Target: HTH LytTR-type domain-containing protein from Eubacteriales

Target sequence: MMVDMNVGYLPIVTKACTTRVRISDVMMISRNYRKLEIKAESGDFQYYEKLDNIAGCLGRQFYRCSDGIIINFEKVECMKQQSITFSNGCRVELGRDCYLKARKAFTQYLNEQFQQYFR

Starting binder: VNPNDANVSPERLLSFLRLLHRRFELEDEVKDDAEVLVDSKDPRFLVQIFFDAILQKYGRGGRAGEVISRGLSALENGVAVLEVMERVERYLQ

Predicted complex (target, then binder):
Amino acid sequence: MMVDMNVGYLPIVTKACTTRVRISDVMMISRNYRKLEIKAESGDFQYYEKLDNIAGCLGRQFYRCSDGIIINFEKVECMKQQSITFSNGCRVELGRDCYLKARKAFTQYLNEQFQQYFR
Amino acid sequence: VNPNDANVSPERLLSFLRLLHRRFELEDEVKDDAEVLVDSKDPRFLVQIFFDAILQKYGRGGRAGEVISRGLSALENGVAVLEVMERVERYLQ
């Protein structure tokens, strides 16, 4: 399969529909057995796919905090108390290790953006 | 696609997946959503979907659970998909 998602969409194929999700609208991707669950501003999606097959087409704003969870830092409003609040108000609780890794990476992400102002 | 799995035609794969769906009474959603992918996804992945669904429904114990668990392990260890399919088909006879 070609991972030529140069236009910034993820294709979603199920029996019910064939659609696409704009990658910039994705807030979080999680794996549940053989399905991916995508939380996006445009809605929630579930389909059979391996996380590794799509991870390479995601931009640098995406951080993989565990084997089965990827977070879009551009959609994160706040991280506290093992939870992430996204820009649309959606709140998701994470396991401790995933949360700690994600919060550390988010801090580094914000610091890099702030430092770009002074370069 | 794994080169060892290139010999699994979509028709052969569909026949096997439908056999599993019927014999293990799997939910139609599993069959329906997997069937639209037979021409575009790795046959190994599709068989794994069904094996996982079977184990979720019936558990890993018992004769069926042991056969399916061994099949899933074989897939994870790189055994050819067709060989695993044939092992399970022999059990189902």

All structures and outcomes here are computed predictions; no binding was measured.

## Mutant 1

Judge D32S: does binding drop relative to the starting binder, the first reference?

Prediction: Yes, it drops. Binder D32, in helix 2, packs against target K15, and the mutant has no reliable docked position. Serine is shorter and uncharged, so it probably complements that lysine less well.

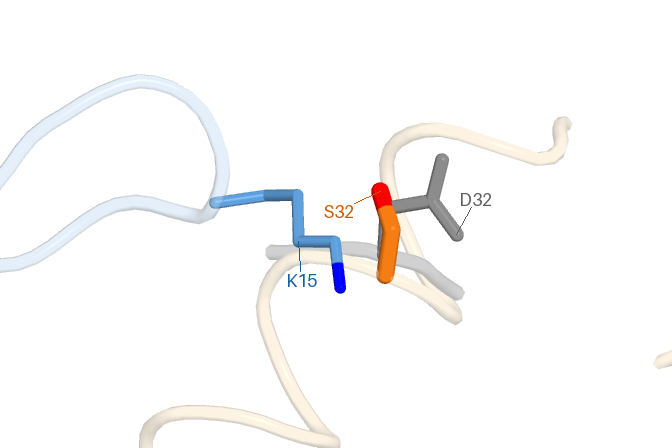
D32S beside target K15, with the old side chain gray, the new one orange and target residues blue. Here and below, any dashes link polar atoms that lie close in one sampled model; the text counts only contacts that most of the models share.

## Mutant 2

Does V30I/D33P/Q48Y/I49S make a weaker binder?

Prediction: Yes, far weaker, with uncertain docking. Binder D33 normally hydrogen-bonds to the target's K15 backbone and forms a salt bridge with its K35. Proline cannot replace those bonds and may kink helix 2. Serine also removes binder I49's hydrophobic bulk from against target R34 and Y48.

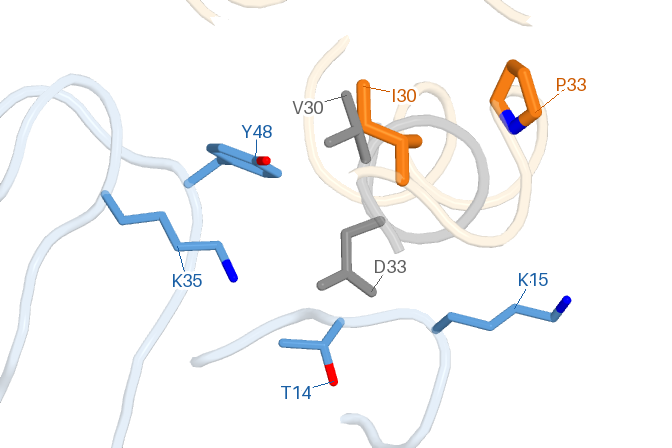
D33P and V30I laid onto the reference pose, near target T14, K15, K35 and Y48.

## Mutant 3

Does L37Y/K41R/F45M/L72M sacrifice binding strength?

Prediction: Yes, severely, and no dependable complex emerges. In the reference, binder L37 rests on target V13, and binder F45, in helix 3, lies against target R34, Y48, E49 and K50. Losing that ring or crowding V13 could explain the result; arginine keeps the charge of binder K41.

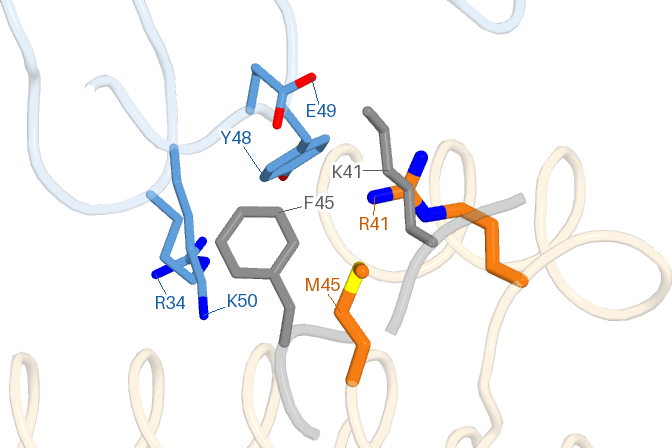
F45M and K41R with target R34, Y48, E49 and K50.

## Mutant 4

Does D33M/V36W/F45W/Q48D bind more tightly than the reference?

Prediction: No, much more weakly, and its placement is unclear. Methionine lacks binder D33's carboxylate, while the tryptophans may be too large where binder V36 meets target T14 and K15 and where binder F45 sits. No substitution can be singled out.

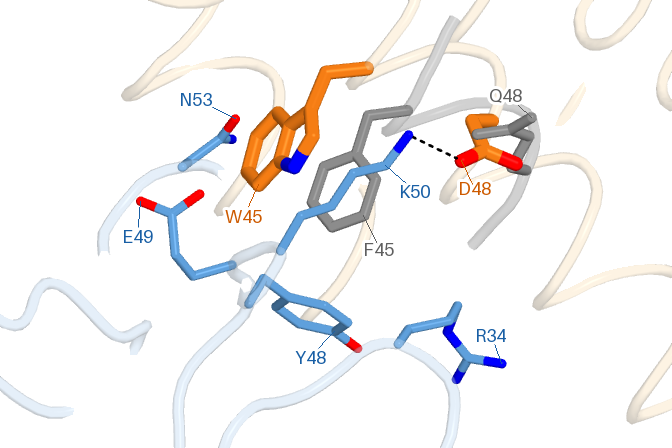
F45W and Q48D with target R34, Y48, E49, K50 and N53.

## Mutant 5

Judge D32E/V36L: does binding drop?

Prediction: Yes, sharply, leaving the docking unresolved. Both substitutions preserve chemistry but lengthen binder side chains that press on target K15, suggesting little spare room there.

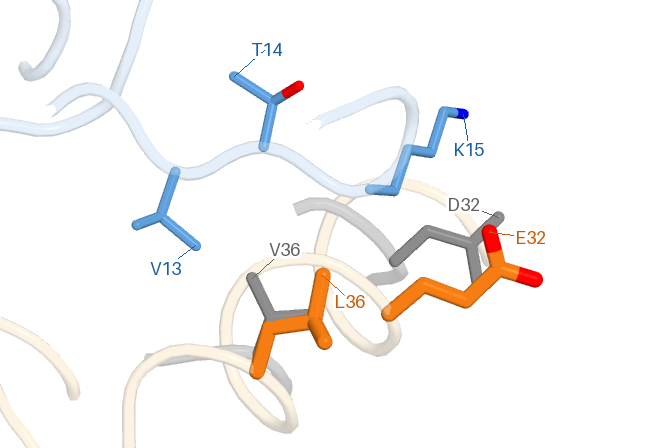
V36L and D32E with target V13, T14 and K15.

## Mutant 6

Does V30I/D33L/F45L/I49R make a weaker binder?

Prediction: Yes, much weaker, with no trustworthy arrangement. The binder gives up D33's polar bonds and F45's ring. Its new R49 also puts positive charge where isoleucine packs against target R34, which may cause repulsion.

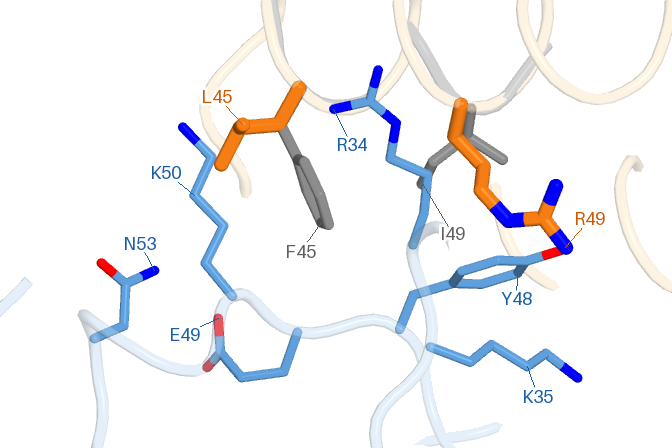
F45L and I49R laid onto the reference pose, near target R34, K35, Y48, E49, K50 and N53.

## Mutant 7

Does V30I/V36L sacrifice binding strength?

Prediction: Yes, heavily, and the binding mode is uncertain. Binder V30 only grazes target Y48, whereas binder V36 nestles against target T14 and K15. The leucine, shared with mutant 5, may fit poorly, although V30I could also contribute.

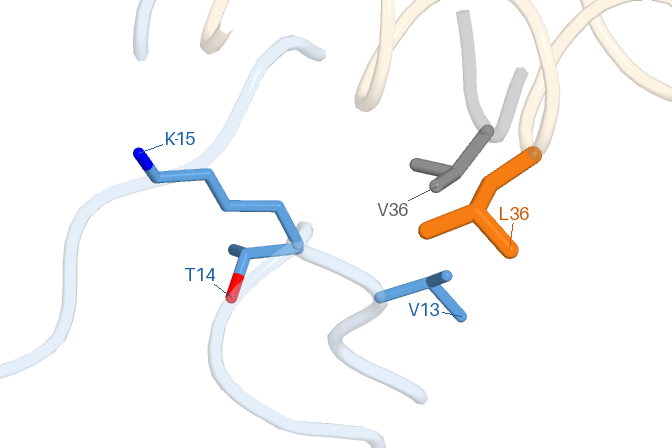
V36L with target V13, T14 and K15.

## Mutant 8

Does E29K/D32L bind more tightly than the reference?

Prediction: No, far more weakly, without a settled position. Binder E29 forms a salt bridge with target K35, and reversing its charge probably turns attraction into repulsion. Leucine also removes the acid beside target K15.

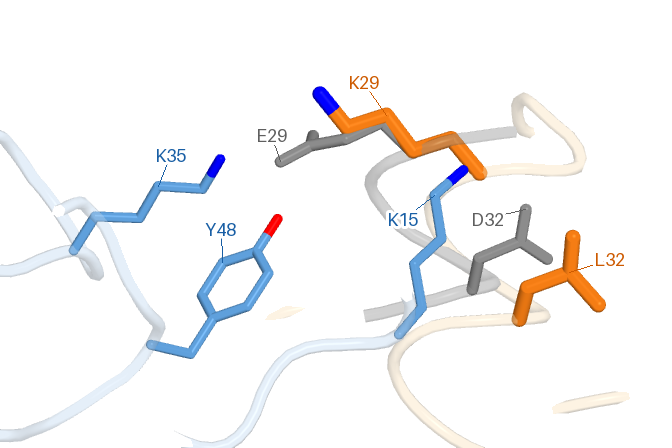
E29K and D32L with target K15, K35 and Y48.

## Mutant 9

Judge Q48D/L72M: does binding drop?

Prediction: No, it climbs, and this mutant becomes the reference. Binder Q48 simply packs against target R34; aspartate keeps that contact and adds a salt bridge. Binder D52 now packs on R34 too, and binder D32 gains a salt bridge to target K15. Binder residue 72, in helix 4, only brushes R34 before and after, so the acid is the likelier cause, though it is not tested alone.

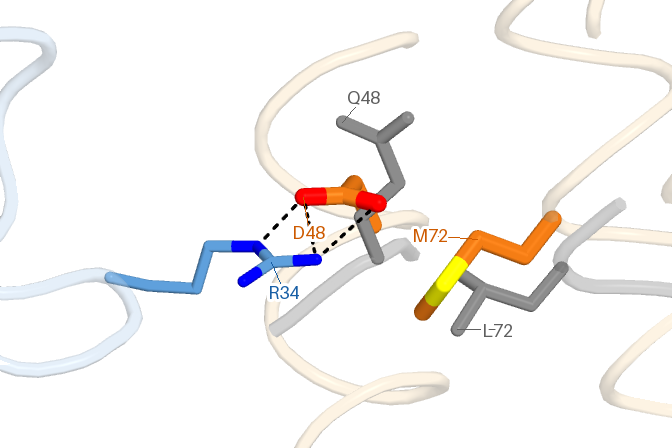
Q48D and L72M with target R34.

## Mutant 10

Does V30I/D48Q make a weaker binder?

Prediction: Yes, far weaker, and docking becomes unreliable. Neutral glutamine cannot keep binder D48's salt bridge to target R34. That loss plausibly matters, but V30I clouds the comparison.

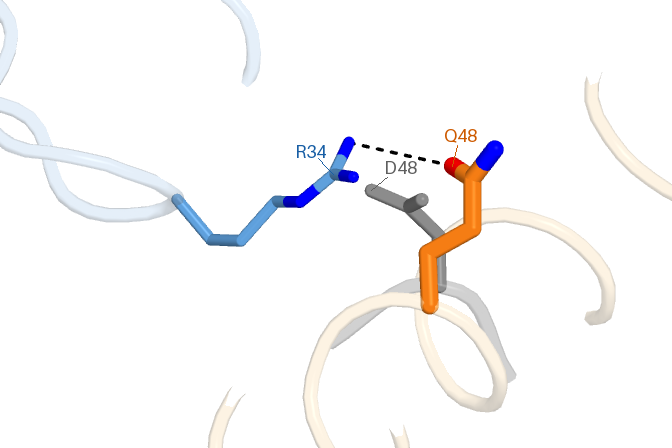
D48Q with target R34.

## Mutant 11

Does V30W/D32Q/D33E/I49V sacrifice binding strength?

Prediction: Yes, greatly, despite new packing between binder W30 and target Y48. Binder V49 keeps isoleucine's partners, but binder Q32 loses the salt bridge to target K15 and hardly reaches it. Binder E33 takes over that pairing, giving up aspartate's backbone hydrogen bond and its bridge to target K35. Binder E29 loses K35 too. The added packing apparently cannot compensate for this polar rearrangement.

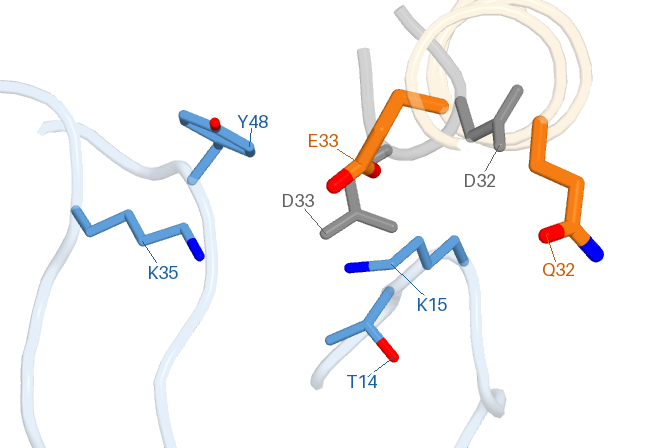
D33E and D32Q with target T14, K15, K35 and Y48.

## Mutant 12

Does L19A/V30P/D48Q/M72L bind more tightly than the reference?

Prediction: No, much more weakly, with doubtful placement. It undoes mutant 9, removing binder D48's bridge to target R34. Proline may also distort helix 2, while binder L19, in helix 1, has no lasting target contact to lose.

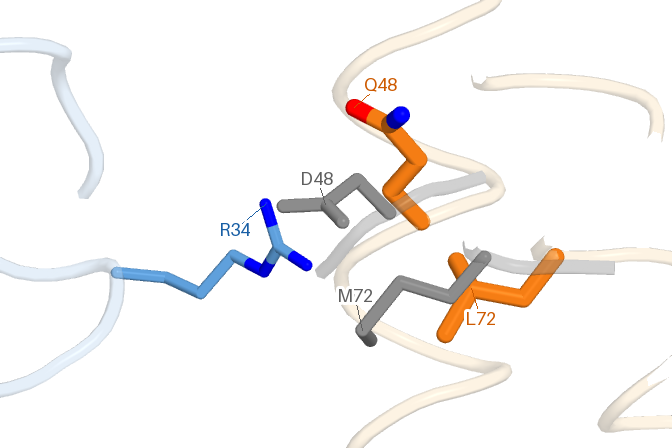
D48Q and M72L with target R34.

## Mutant 13

Judge L19E/V38I/S40T/Q56R: does binding drop?

Prediction: No, it climbs, making this the new reference. Binder R56, in helix 3, packs against target Y33 as glutamine does, and the other substituted positions still make no stable target contact. Binder D33 even loses its bridge to target K35. Arginine can stack well on an aromatic ring, but the contacts do not explain the gain.

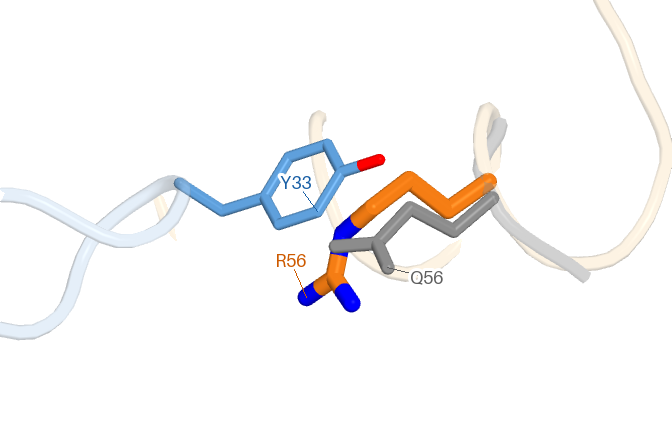
Q56R with target Y33.

## Mutant 14

Does D48E make a weaker binder?

Prediction: Yes, weaker. Binder D48 packs and pairs with target R34, whereas glutamate merely skims target R34 and K50. Binder D52 loses its salt bridge to R34 as well. Since the charge is unchanged, aspartate's shorter reach appears to matter.

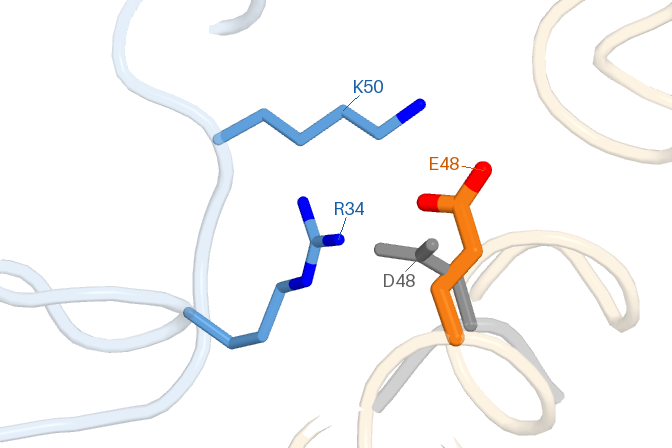
D48E with target R34 and K50.

## Mutant 15

Does V30L/K31M/D48E/M72L sacrifice binding strength?

Prediction: Yes, severely, and no convincing complex forms. D48E probably disturbs the pairing with target R34 again. The other binder positions touch the target lightly or not steadily, so contacts do not explain the larger loss.

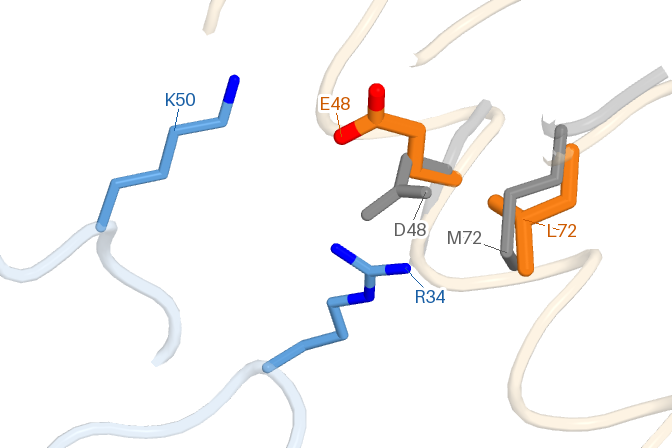
D48E and M72L with target R34 and K50.

## Mutant 16

Does V30I/F45R bind more tightly than the reference?

Prediction: No, far more weakly, with ambiguous docking. Arginine replaces binder F45's hydrophobic ring with a positive charge near target R34 and K50, which may outweigh any attraction to target E49. V30I again prevents a clean attribution.

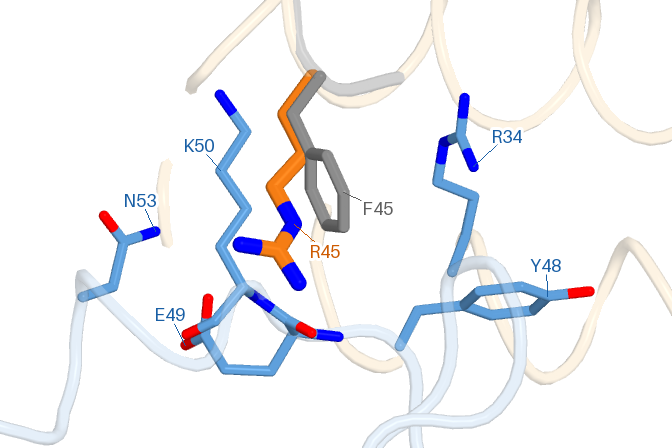
F45R laid onto the reference pose, near target R34, Y48, E49, K50 and N53.

## Mutant 17

Judge E66R: does binding drop?

Prediction: No, it climbs, and this substitution joins the reference. Binder position 66, in helix 4, makes no consistent target contact with either side chain. The benefit may be indirect, through the binder's fold or overall charge.

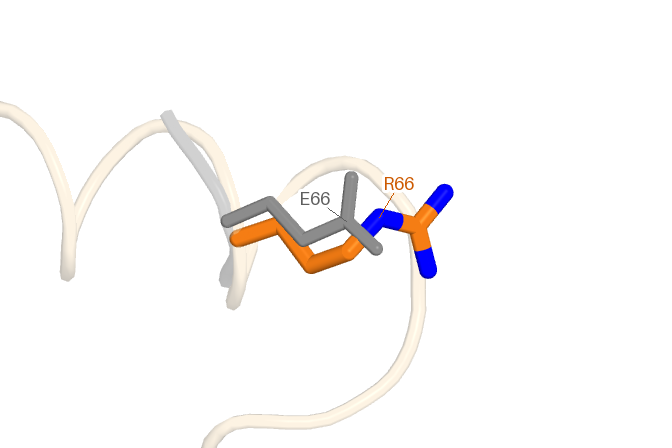
E66R, with no target residue close enough to be drawn.

## Mutant 18

Does K41Y/D48W make a weaker binder?

Prediction: Yes, much weaker, and its position is uncertain. In the reference, the binder's loop residue K41 pairs with target E49, and binder D48 with target R34. Neutral aromatic side chains can form neither salt bridge, which probably accounts for the loss.

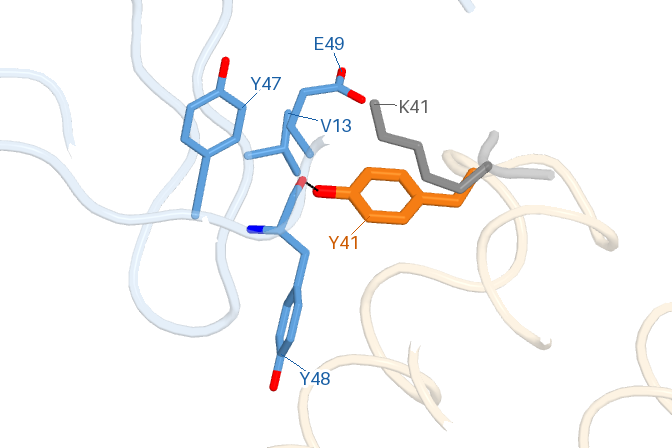
K41Y with target V13, Y47, Y48 and E49.

## What the predictions favor

The best design is mutant 17, carrying L19E/V38I/S40T/Q48D/Q56R/E66R/L72M. Its interface is modelled with confidence, and it is predicted to bind far better than the starting binder.

Final binder: VNPNDANVSPERLLSFLRELHRRFELEDEVKDDAEVLIDTKDPRFLVDIFFDAILRKYGRGGRAGRVISRGMSALENGVAVLEVMERVERYLQ

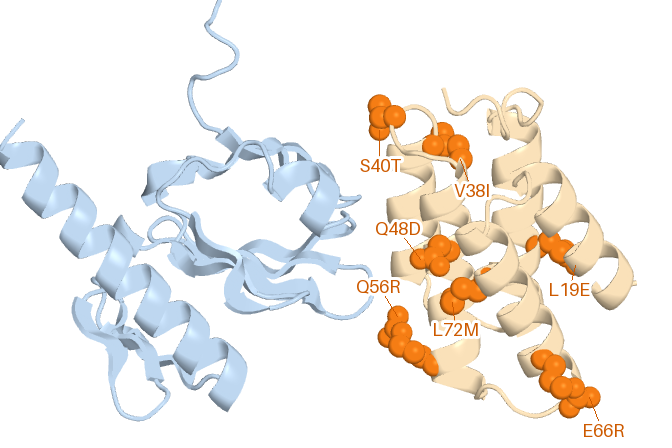
The final complex, with the target pale blue, the binder pale orange and side chains that differ from the start as orange spheres.

The predictions favor acids facing the target's basic residues. Binder D48 and D52 pair with target R34, and binder E29 with target K35. Binder D32 packs against target K15, while binder D33 hydrogen-bonds to its backbone. Single substitutions support aspartate over serine at binder position 32 and over glutamate at 48. The charges reverse at the loop, where binder K41 meets target E49.

The favored packing keeps binder V36 against target T14 and K15, L37 against target V13, and F45 and I49 against target R34 and Y48, with binder R56 on target Y33.

The models discourage removing or lengthening the interface aspartates, enlarging binder V36, replacing binder V30 or F45, and putting proline in helix 2 or positive charge near target R34 and K35. Most of these warnings come from combined substitutions, so each position's share remains uncertain.